The starting design was a 230-residue antibody Fv, modelled against a ThiS family protein from Methanomassiliicoccales. Residues are numbered sequentially along each chain.

Target: MTKVLFRTYGHPTHLVGGGQMDIEFPGVTVKDLLDELIKTFGDPMRKILYPKDGKFSEMLYVLINGSNMSYLDGLSSRLKDGDVVAVLPITAGG

Starting design: VH: EVQLVESGGGLVQPGRSLRLSCAASGFTSSNFVFHWVRQAPGKGLEWVSGILWSVDFEGYADSVKGRFTISRDNAKNSLYLQMNSLRAEDTALYYCAKETPPTLGIKHFDVVWGQGTMVTVSS VL: DIQMTQSPSSVSASVGDRVTITCRATQGIKHALAWYQQKPGKAPKLLIYAASTLQSGVPSRFSGSGSGTDFTLTISSLQPEDFATYYCQQLGSFNGTFGGGTKVEIK

Structure prediction before any mutation:
Amino acid sequence: MTKVLFRTYGHPTHLVGGGQMDIEFPGVTVKDLLDELIKTFGDPMRKILYPKDGKFSEMLYVLINGSNMSYLDGLSSRLKDGDVVAVLPITAGG
Amino acid sequence: EVQLVESGGGLVQPGRSLRLSCAASGFTSSNFVFHWVRQAPGKGLEWVSGILWSVDFEGYADSVKGRFTISRDNAKNSLYLQMNSLRAEDTALYYCAKETPPTLGIKHFDVVWGQGTMVTVSS
Amino acid sequence: DIQMTQSPSSVSASVGDRVTITCRATQGIKHALAWYQQKPGKAPKLLIYAASTLQSGVPSRFSGSGSGTDFTLTISSLQPEDFATYYCQQLGSFNGTFGGGTKVEIK
């Protein structure tokens, strides 16, 4: 079990109830964390994270201790106890 | 296509305040990070502050924390830097920059720069 | 904040020379590094991102390498238009700090 502080901004804040929470999950990767979030919060969270089946949103910015996961190993990026994971909307909208 | 125009620079005395503006145009999405980057005369680039365009998430260089405040007005396509308690070492050309960060689906990274606005802090 | 140490601070070189510039980060940033070129009176121009990916329109004589803490920009055969100042920027955190710069001058 890995334990992280999960922070949200924008629309996901409604689902998480205050914009941040400690979350404990089986596994060690960002994907494992996201799977646990979907398990906890259901289909509304799945639609936010994976609006196209099987493909992580092109509209989200994920920071691991301030570092953009796109510069790391993406969804396979490894997490450890005490990490801060922020999910932020980066939306194309006009 | 994307254009950034900084304004609000000038000569000010130490301890005074100044507000910089950056007018942005030519972009069609809110999926960006905006930055202030400064360059003292004859010196290198120094990151000052950044803010997400979509939500209130910002950061500051240690040298300006507590004195400078970045903000945005999405309706006016404008970025601001409120600079309080100015010091001689804040003298620099201040650039506004627009970063397009990569995501898992969009691998492209880009940065568009304005022309800069000069701030001189001198007695 | 992650600090960047860039070296050398300047280099004198001739057209055709190979020029190597290095940056070192105070902590690991994987591949999250950009290189910029700046000519006098102009805003910086992005050359390389993700440590080694050439930006569109940048000549192939520019290359970047490295990961973790140590990064290198190489100009394989210096051209007259390459006399400029070069900066690295770490993108491993939101507070994206720059190296101190390297001025490439004509010998």

Heavy Leu52, Val55 and Phe57 in CDR-H2 covered a hydrophobic strand surface formed by target Tyr9, Leu63, Leu88 and Pro89, while CDR-H1 met the adjoining loop. CDR-H3, CDR-L1 and CDR-L3 gathered around the target's helical segment from Met69 to Asp73 and the loop preceding it. All structures, and every judgement of whether a change raised, lowered or preserved binding, were computed rather than measured.

Heavy p.Thr28Val + light p.His31Leu was predicted to be unfavorable for binding. Heavy Thr28 had grazed target Gly93 and Gly94, and light His31 had grazed target Tyr71. Both changes made peripheral polar residues hydrophobic, but the variant could not be placed confidently, leaving the cause unresolved.

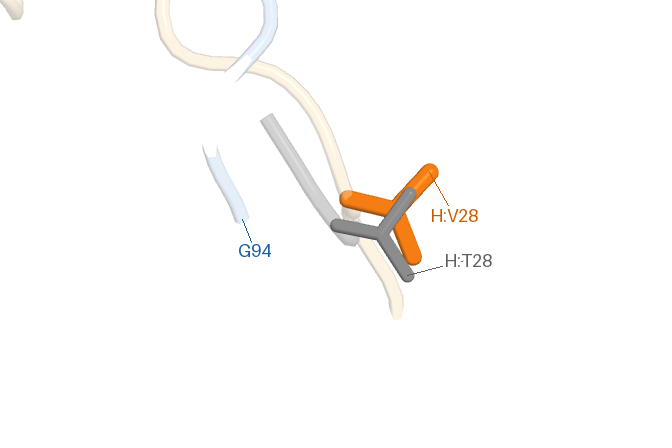
Heavy p.Thr28Val overlaid on the parent pose, with the old side chain gray, the new one orange and target Gly94 blue. The close-ups each come from a single predicted structure, whose polar contacts are dashed; the text follows the consensus of the predictions, so the two can differ.

Against the parent sequence, the light p.Leu91Pro variant roughly tied on predicted affinity. Proline lay against target Tyr71 as leucine had, suggesting that either nonpolar residue served. Target Ser67 exchanged its hydrogen bond with light Gly92 for one with light Asn95, and extra packing elsewhere brought no clear benefit. The change was not retained.

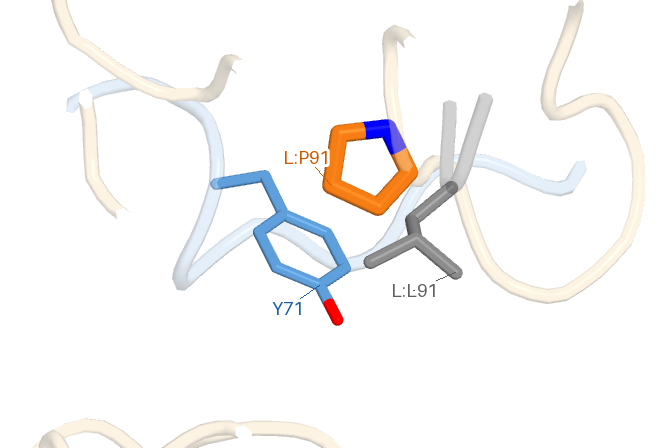
Light p.Leu91Pro with target Tyr71.

Had the binder taken on heavy p.Asp56Tyr, weaker binding would have been expected. This CDR-H2 aspartate had only brushed target Tyr9, and no reliable pose emerged with the bulkier, uncharged tyrosine. So slight a contact did not explain the loss.

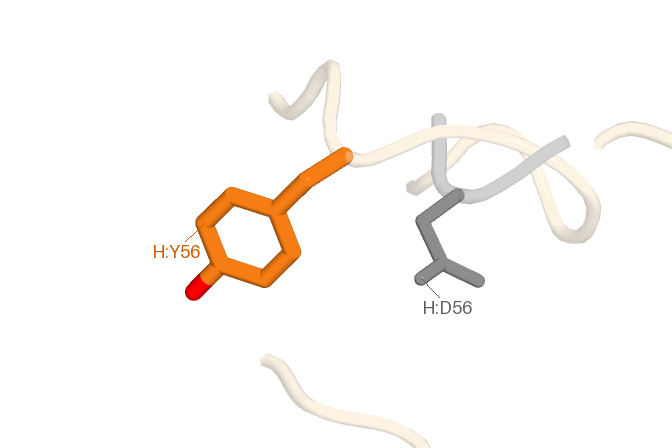
The site of heavy p.Asp56Tyr.

Judged against the parent sequence, heavy p.Phe57Leu + light p.Ser93Asp conferred diminished predicted binding. Heavy Phe57 had rested on target Leu63, and light Ser93 had skimmed target Gly66 and Ser67. The new pose was uncertain; either reduced hydrophobic coverage or the added charge might have been responsible.

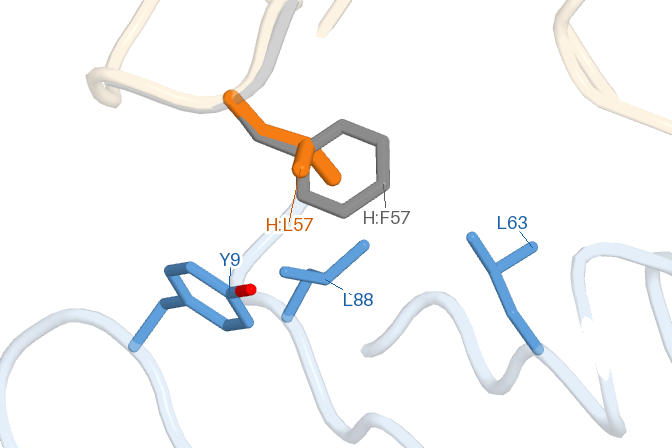
Heavy p.Phe57Leu overlaid on the parent pose, with target Tyr9, Leu63 and Leu88.

Binding after heavy p.Phe109Ile was computed to be weaker. The phenylalanine had made only marginal contact with target Tyr71, yet its replacement alone left no dependable pose. The aromatic ring may have supported the shape of CDR-H3.

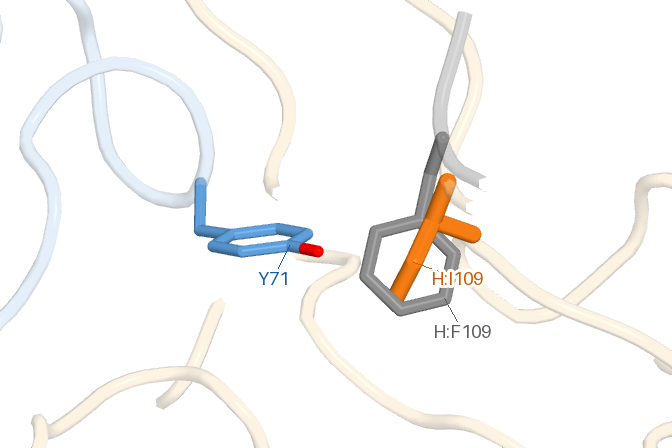
Heavy p.Phe109Ile with target Tyr71.

Heavy p.Phe57Leu + heavy p.Pro101Asn was classed as affinity-reducing in the prediction. The original residues had packed against target Leu63 and Tyr61, respectively, and the new contacts could not be established. Both variants carrying heavy Leu57 had thus fared worse, consistent with a preference for the larger ring, although neither isolated it.

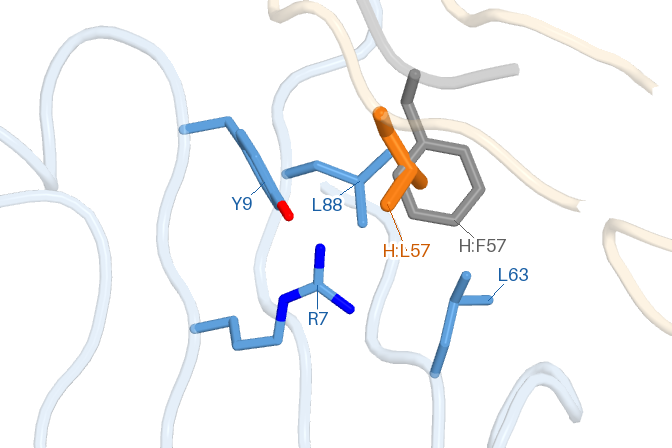
Heavy p.Phe57Leu with target Arg7, Tyr9, Leu63 and Leu88.

Heavy p.Ser29Arg + light p.Ala32Met was modelled as unfavorable for binding. Heavy Ser29 had sat against target Ala92, and light Ala32 against target Tyr71. Longer side chains may have crowded either site, but the modelled complex was too uncertain to show this.

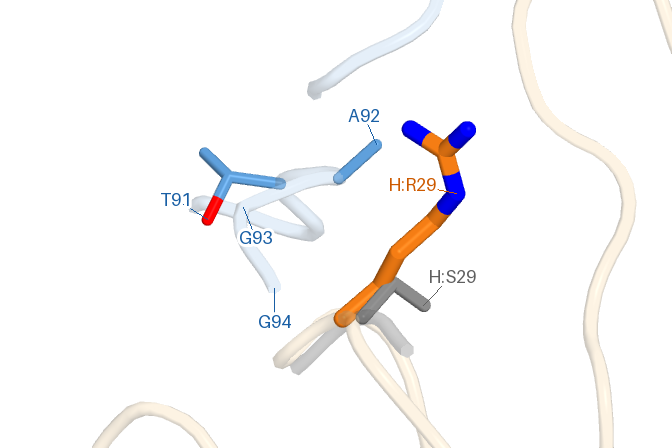
Heavy p.Ser29Arg overlaid on the parent pose, with target Thr91, Ala92, Gly93 and Gly94.

Compared with the parent sequence, the heavy p.Thr103Leu + light p.Phe94Lys variant lost on predicted affinity. Heavy Thr103 had lightly touched target Glu58, Leu60 and Ser70, while light Phe94 had shared a backbone hydrogen bond with target Gly66. Lysine could in principle keep that bond, and without a trustworthy pose the loss went unexplained.

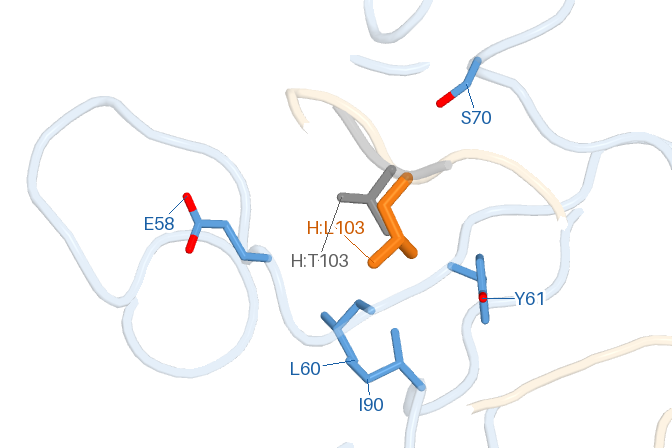
Heavy p.Thr103Leu with target Glu58, Leu60, Tyr61, Ser70 and Ile90.

Had the binder acquired heavy p.Pro102Lys + heavy p.Phe109Pro, the predicted result would have been reduced binding. Heavy Pro102 had packed against target Ser70 and Tyr71 and hydrogen-bonded through its backbone to target Asn68 and Ser70; heavy Phe109 had grazed the same tyrosine. No convincing pose remained. Because proline restricts the backbone, removing one and introducing another may have reshaped CDR-H3.

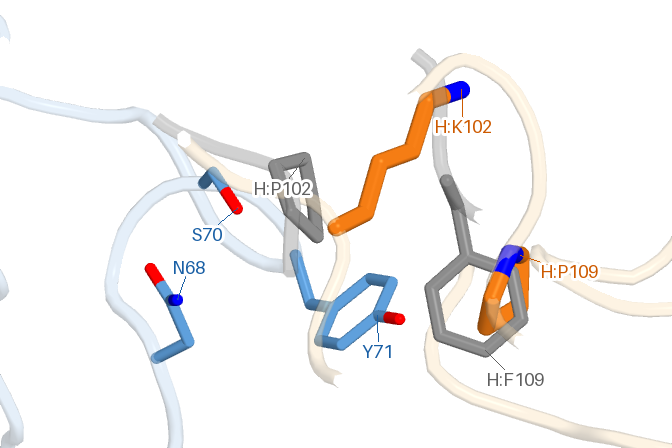
Heavy p.Pro102Lys + heavy p.Phe109Pro with target Asn68, Ser70 and Tyr71.

Relative to the parent sequence, heavy p.Ser54Glu + heavy p.Gly105Arg conferred poorer modelled binding. Heavy Ser54 had hydrogen-bonded to the backbone of target Pro89, and heavy Gly105 had just reached target Glu58. Arginine might have paired with that glutamate, but no secure pose supported this, and both changes added bulk and charge.

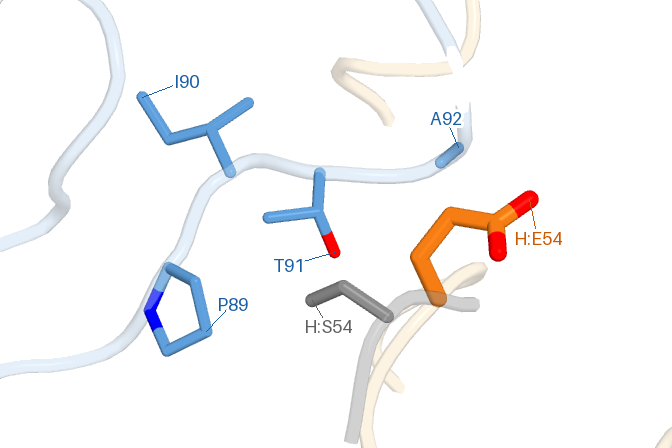
Heavy p.Ser54Glu with target Pro89, Ile90, Thr91 and Ala92.

Binding after heavy p.Thr103Ile + heavy p.Ile106Thr was predicted to be weaker. Heavy Ile106 had lacked a steady target contact, and the variant's placement was unreliable. As with leucine earlier, a larger hydrophobe replacing heavy Thr103 may have been ill suited to nearby target Glu58 and Ser70, though neither was tested alone.

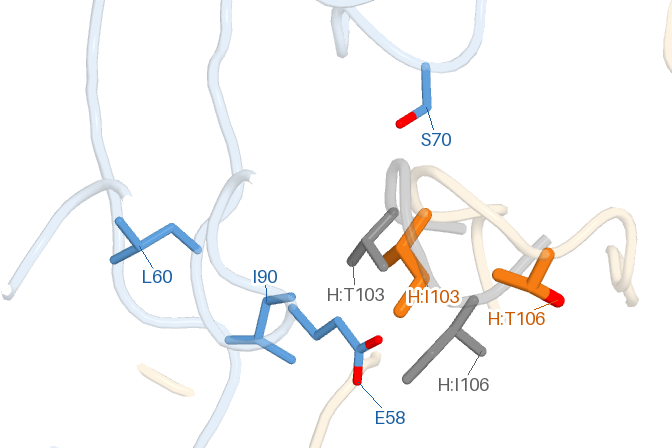
Heavy p.Thr103Ile + heavy p.Ile106Thr with target Glu58, Leu60, Ser70 and Ile90.

Heavy p.Ser29Ala + heavy p.Ile106Tyr was computed to be roughly affinity-neutral. In a shifted pose, heavy Tyr106 gained packing and a backbone hydrogen bond with target Tyr71, and the light chain added contacts nearby. However, heavy Ala29 lost the serine's contact with target Ala92, and heavy Pro102 lost its helix packing and its bond to target Asn68. Gains and losses apparently cancelled, and the parent sequence was kept.

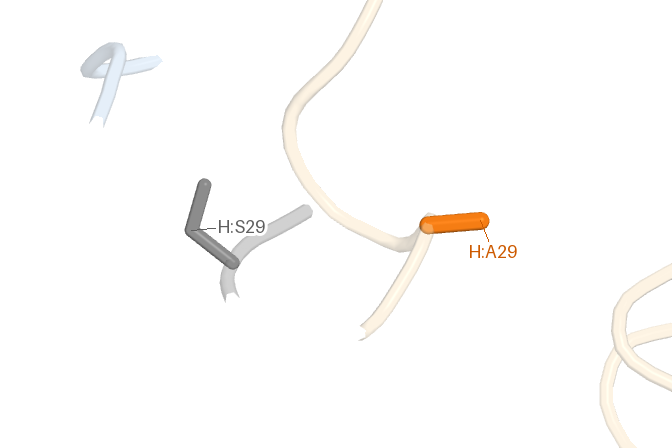
Heavy p.Ser29Ala, with the parent binder overlaid on the new pose.

Heavy p.Leu52Ile + light p.Ala50Ser had no appreciable effect on predicted binding. Heavy Ile52 preserved the hydrophobic contact with target Leu88, plausibly because it matched leucine in size, and light position 50 made no consistent target contact in either form. Neither change was carried forward.

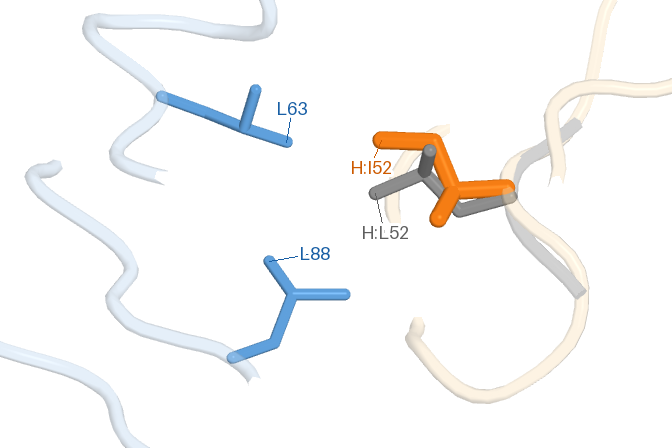
Heavy p.Leu52Ile with target Leu63 and Leu88, the parent binder overlaid on the new pose.

Against the parent sequence, the heavy p.Thr28Ile + heavy p.Ser54Ala variant lost on computed affinity. Heavy Thr28 had merely brushed the target's terminal glycines, whereas heavy Ser54 had bonded to the backbone of target Pro89. The new arrangement was uncertain. Both replacements tried for this serine removed its hydroxyl, a possible shared cause, but each came with a second change.

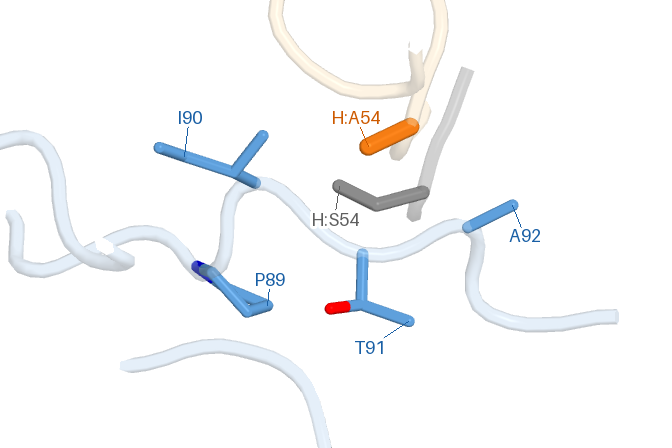
Heavy p.Ser54Ala with target Pro89, Ile90, Thr91 and Ala92.

When the binder took on light p.Gly92Leu, the result was a large improvement in predicted binding. The CDR-L3 glycine had offered a backbone hydrogen bond to target Ser67. Leucine instead packed against target Ser67 and Leu72 and formed a backbone-to-backbone hydrogen bond with target Asn68, probably filling unused space between loop and helix with nonpolar surface. Heavy Leu104 gained contact with target Gly74, while target Ser70 lost its bond to that leucine and its packing with heavy Pro102. This variant became the parent sequence.

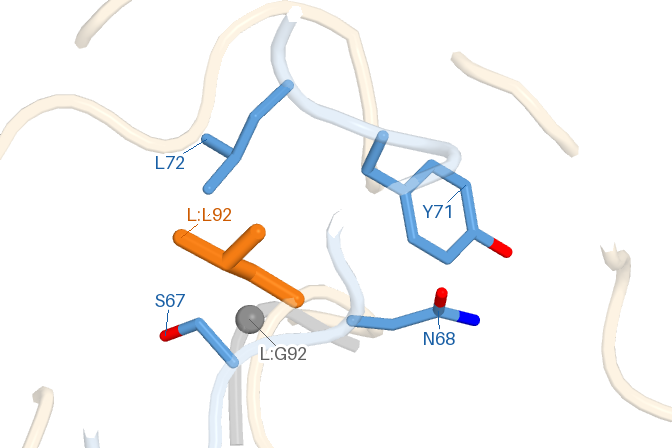
Light p.Gly92Leu with target Ser67, Asn68, Tyr71 and Leu72.

Judged against the new parent sequence, light p.Lys30Arg + light p.His31Lys conferred essentially unchanged predicted binding. Light Arg30, long and positive like lysine, kept the packing with target Leu72 and the salt bridge to target Asp73. Light Lys31 gave up the packing that histidine made with target Tyr71 in this parent. The pair was not adopted.

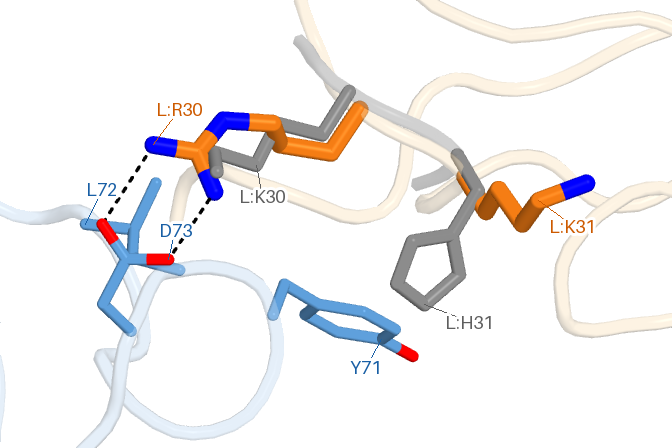
Light p.Lys30Arg + light p.His31Lys with target Tyr71, Leu72 and Asp73.

Binding after light p.Ser93Lys was modelled as about the same. Where serine had skimmed target Gly66 and Ser67, lysine packed against both and hydrogen-bonded to target Ser67 and the backbone of target Asn65. The cost of ordering and desolvating a flexible, charged side chain may have offset these contacts, and the change was left out.

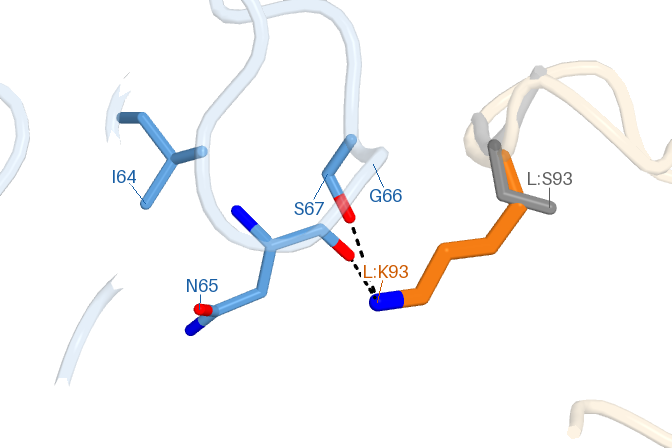
Light p.Ser93Lys with target Ile64, Asn65, Gly66 and Ser67.

Heavy p.Gly105His + light p.Lys30Arg was classed as affinity-enhancing in the prediction. Whereas glycine had scarcely reached target Glu58, heavy His105 lay against target Lys55 and Glu58 and hydrogen-bonded to the backbone of target Phe56. Light Arg30 preserved the contacts with target Leu72 and Asp73. A polar ring able both to pack and to bond plausibly suited this charged loop, but neither change was tested alone, so the gain belonged to the pair. Both were carried forward.

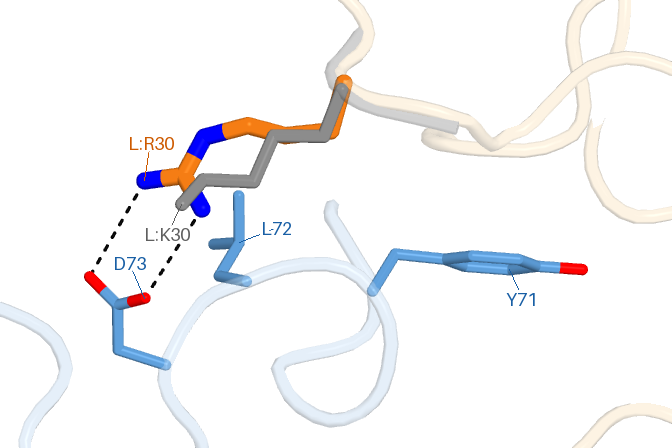
Light p.Lys30Arg with target Tyr71, Leu72 and Asp73.

The best design overall carried heavy p.Gly105His + light p.Lys30Arg + light p.Gly92Leu. It was predicted to bind far better than the starting design, with a confidently modelled interface.

Final design: VH: EVQLVESGGGLVQPGRSLRLSCAASGFTSSNFVFHWVRQAPGKGLEWVSGILWSVDFEGYADSVKGRFTISRDNAKNSLYLQMNSLRAEDTALYYCAKETPPTLHIKHFDVVWGQGTMVTVSS VL: DIQMTQSPSSVSASVGDRVTITCRATQGIRHALAWYQQKPGKAPKLLIYAASTLQSGVPSRFSGSGSGTDFTLTISSLQPEDFATYYCQQLLSFNGTFGGGTKVEIK

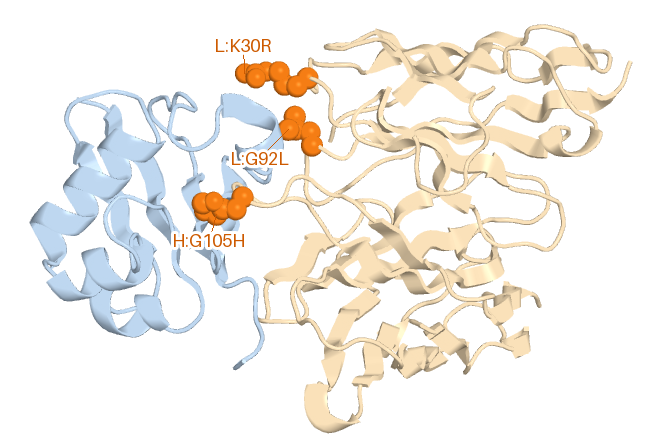
The final complex, with the target pale blue, the binder pale orange and side chains differing from the start as orange spheres.

Taken together, the predictions favored a binder that enclosed the target's helical segment with largely nonpolar side chains. The clearest gain came from leucine at light position 92, against target Ser67, Tyr71 and Leu72. Light His31, Ala32 and Leu91 and heavy Pro102 also surrounded target Tyr71, heavy Pro101 met target Tyr61, and heavy Leu104 covered target Phe56, Met69 and Leu75. On the strand surface, the favored set was leucine or isoleucine at heavy position 52 with heavy Val55 and the aromatic heavy Phe57. Polar contacts completed the interface: a small hydroxyl at heavy position 54 for the backbone of target Pro89, a long positive side chain at light position 30 for target Asp73 and, as part of a paired change, histidine at heavy position 105.

The predictions disfavored tyrosine at heavy position 56 and loss of the ring at heavy position 109. Less certainly, because the changes came in pairs, they argued against removing the CDR-H3 prolines, replacing heavy Ser54 or Phe57, making heavy Thr28 or Thr103 hydrophobic, and enlarging heavy Ser29 or light Ala32. Additional contacts alone, as with lysine at light position 93, did not ensure better predicted binding.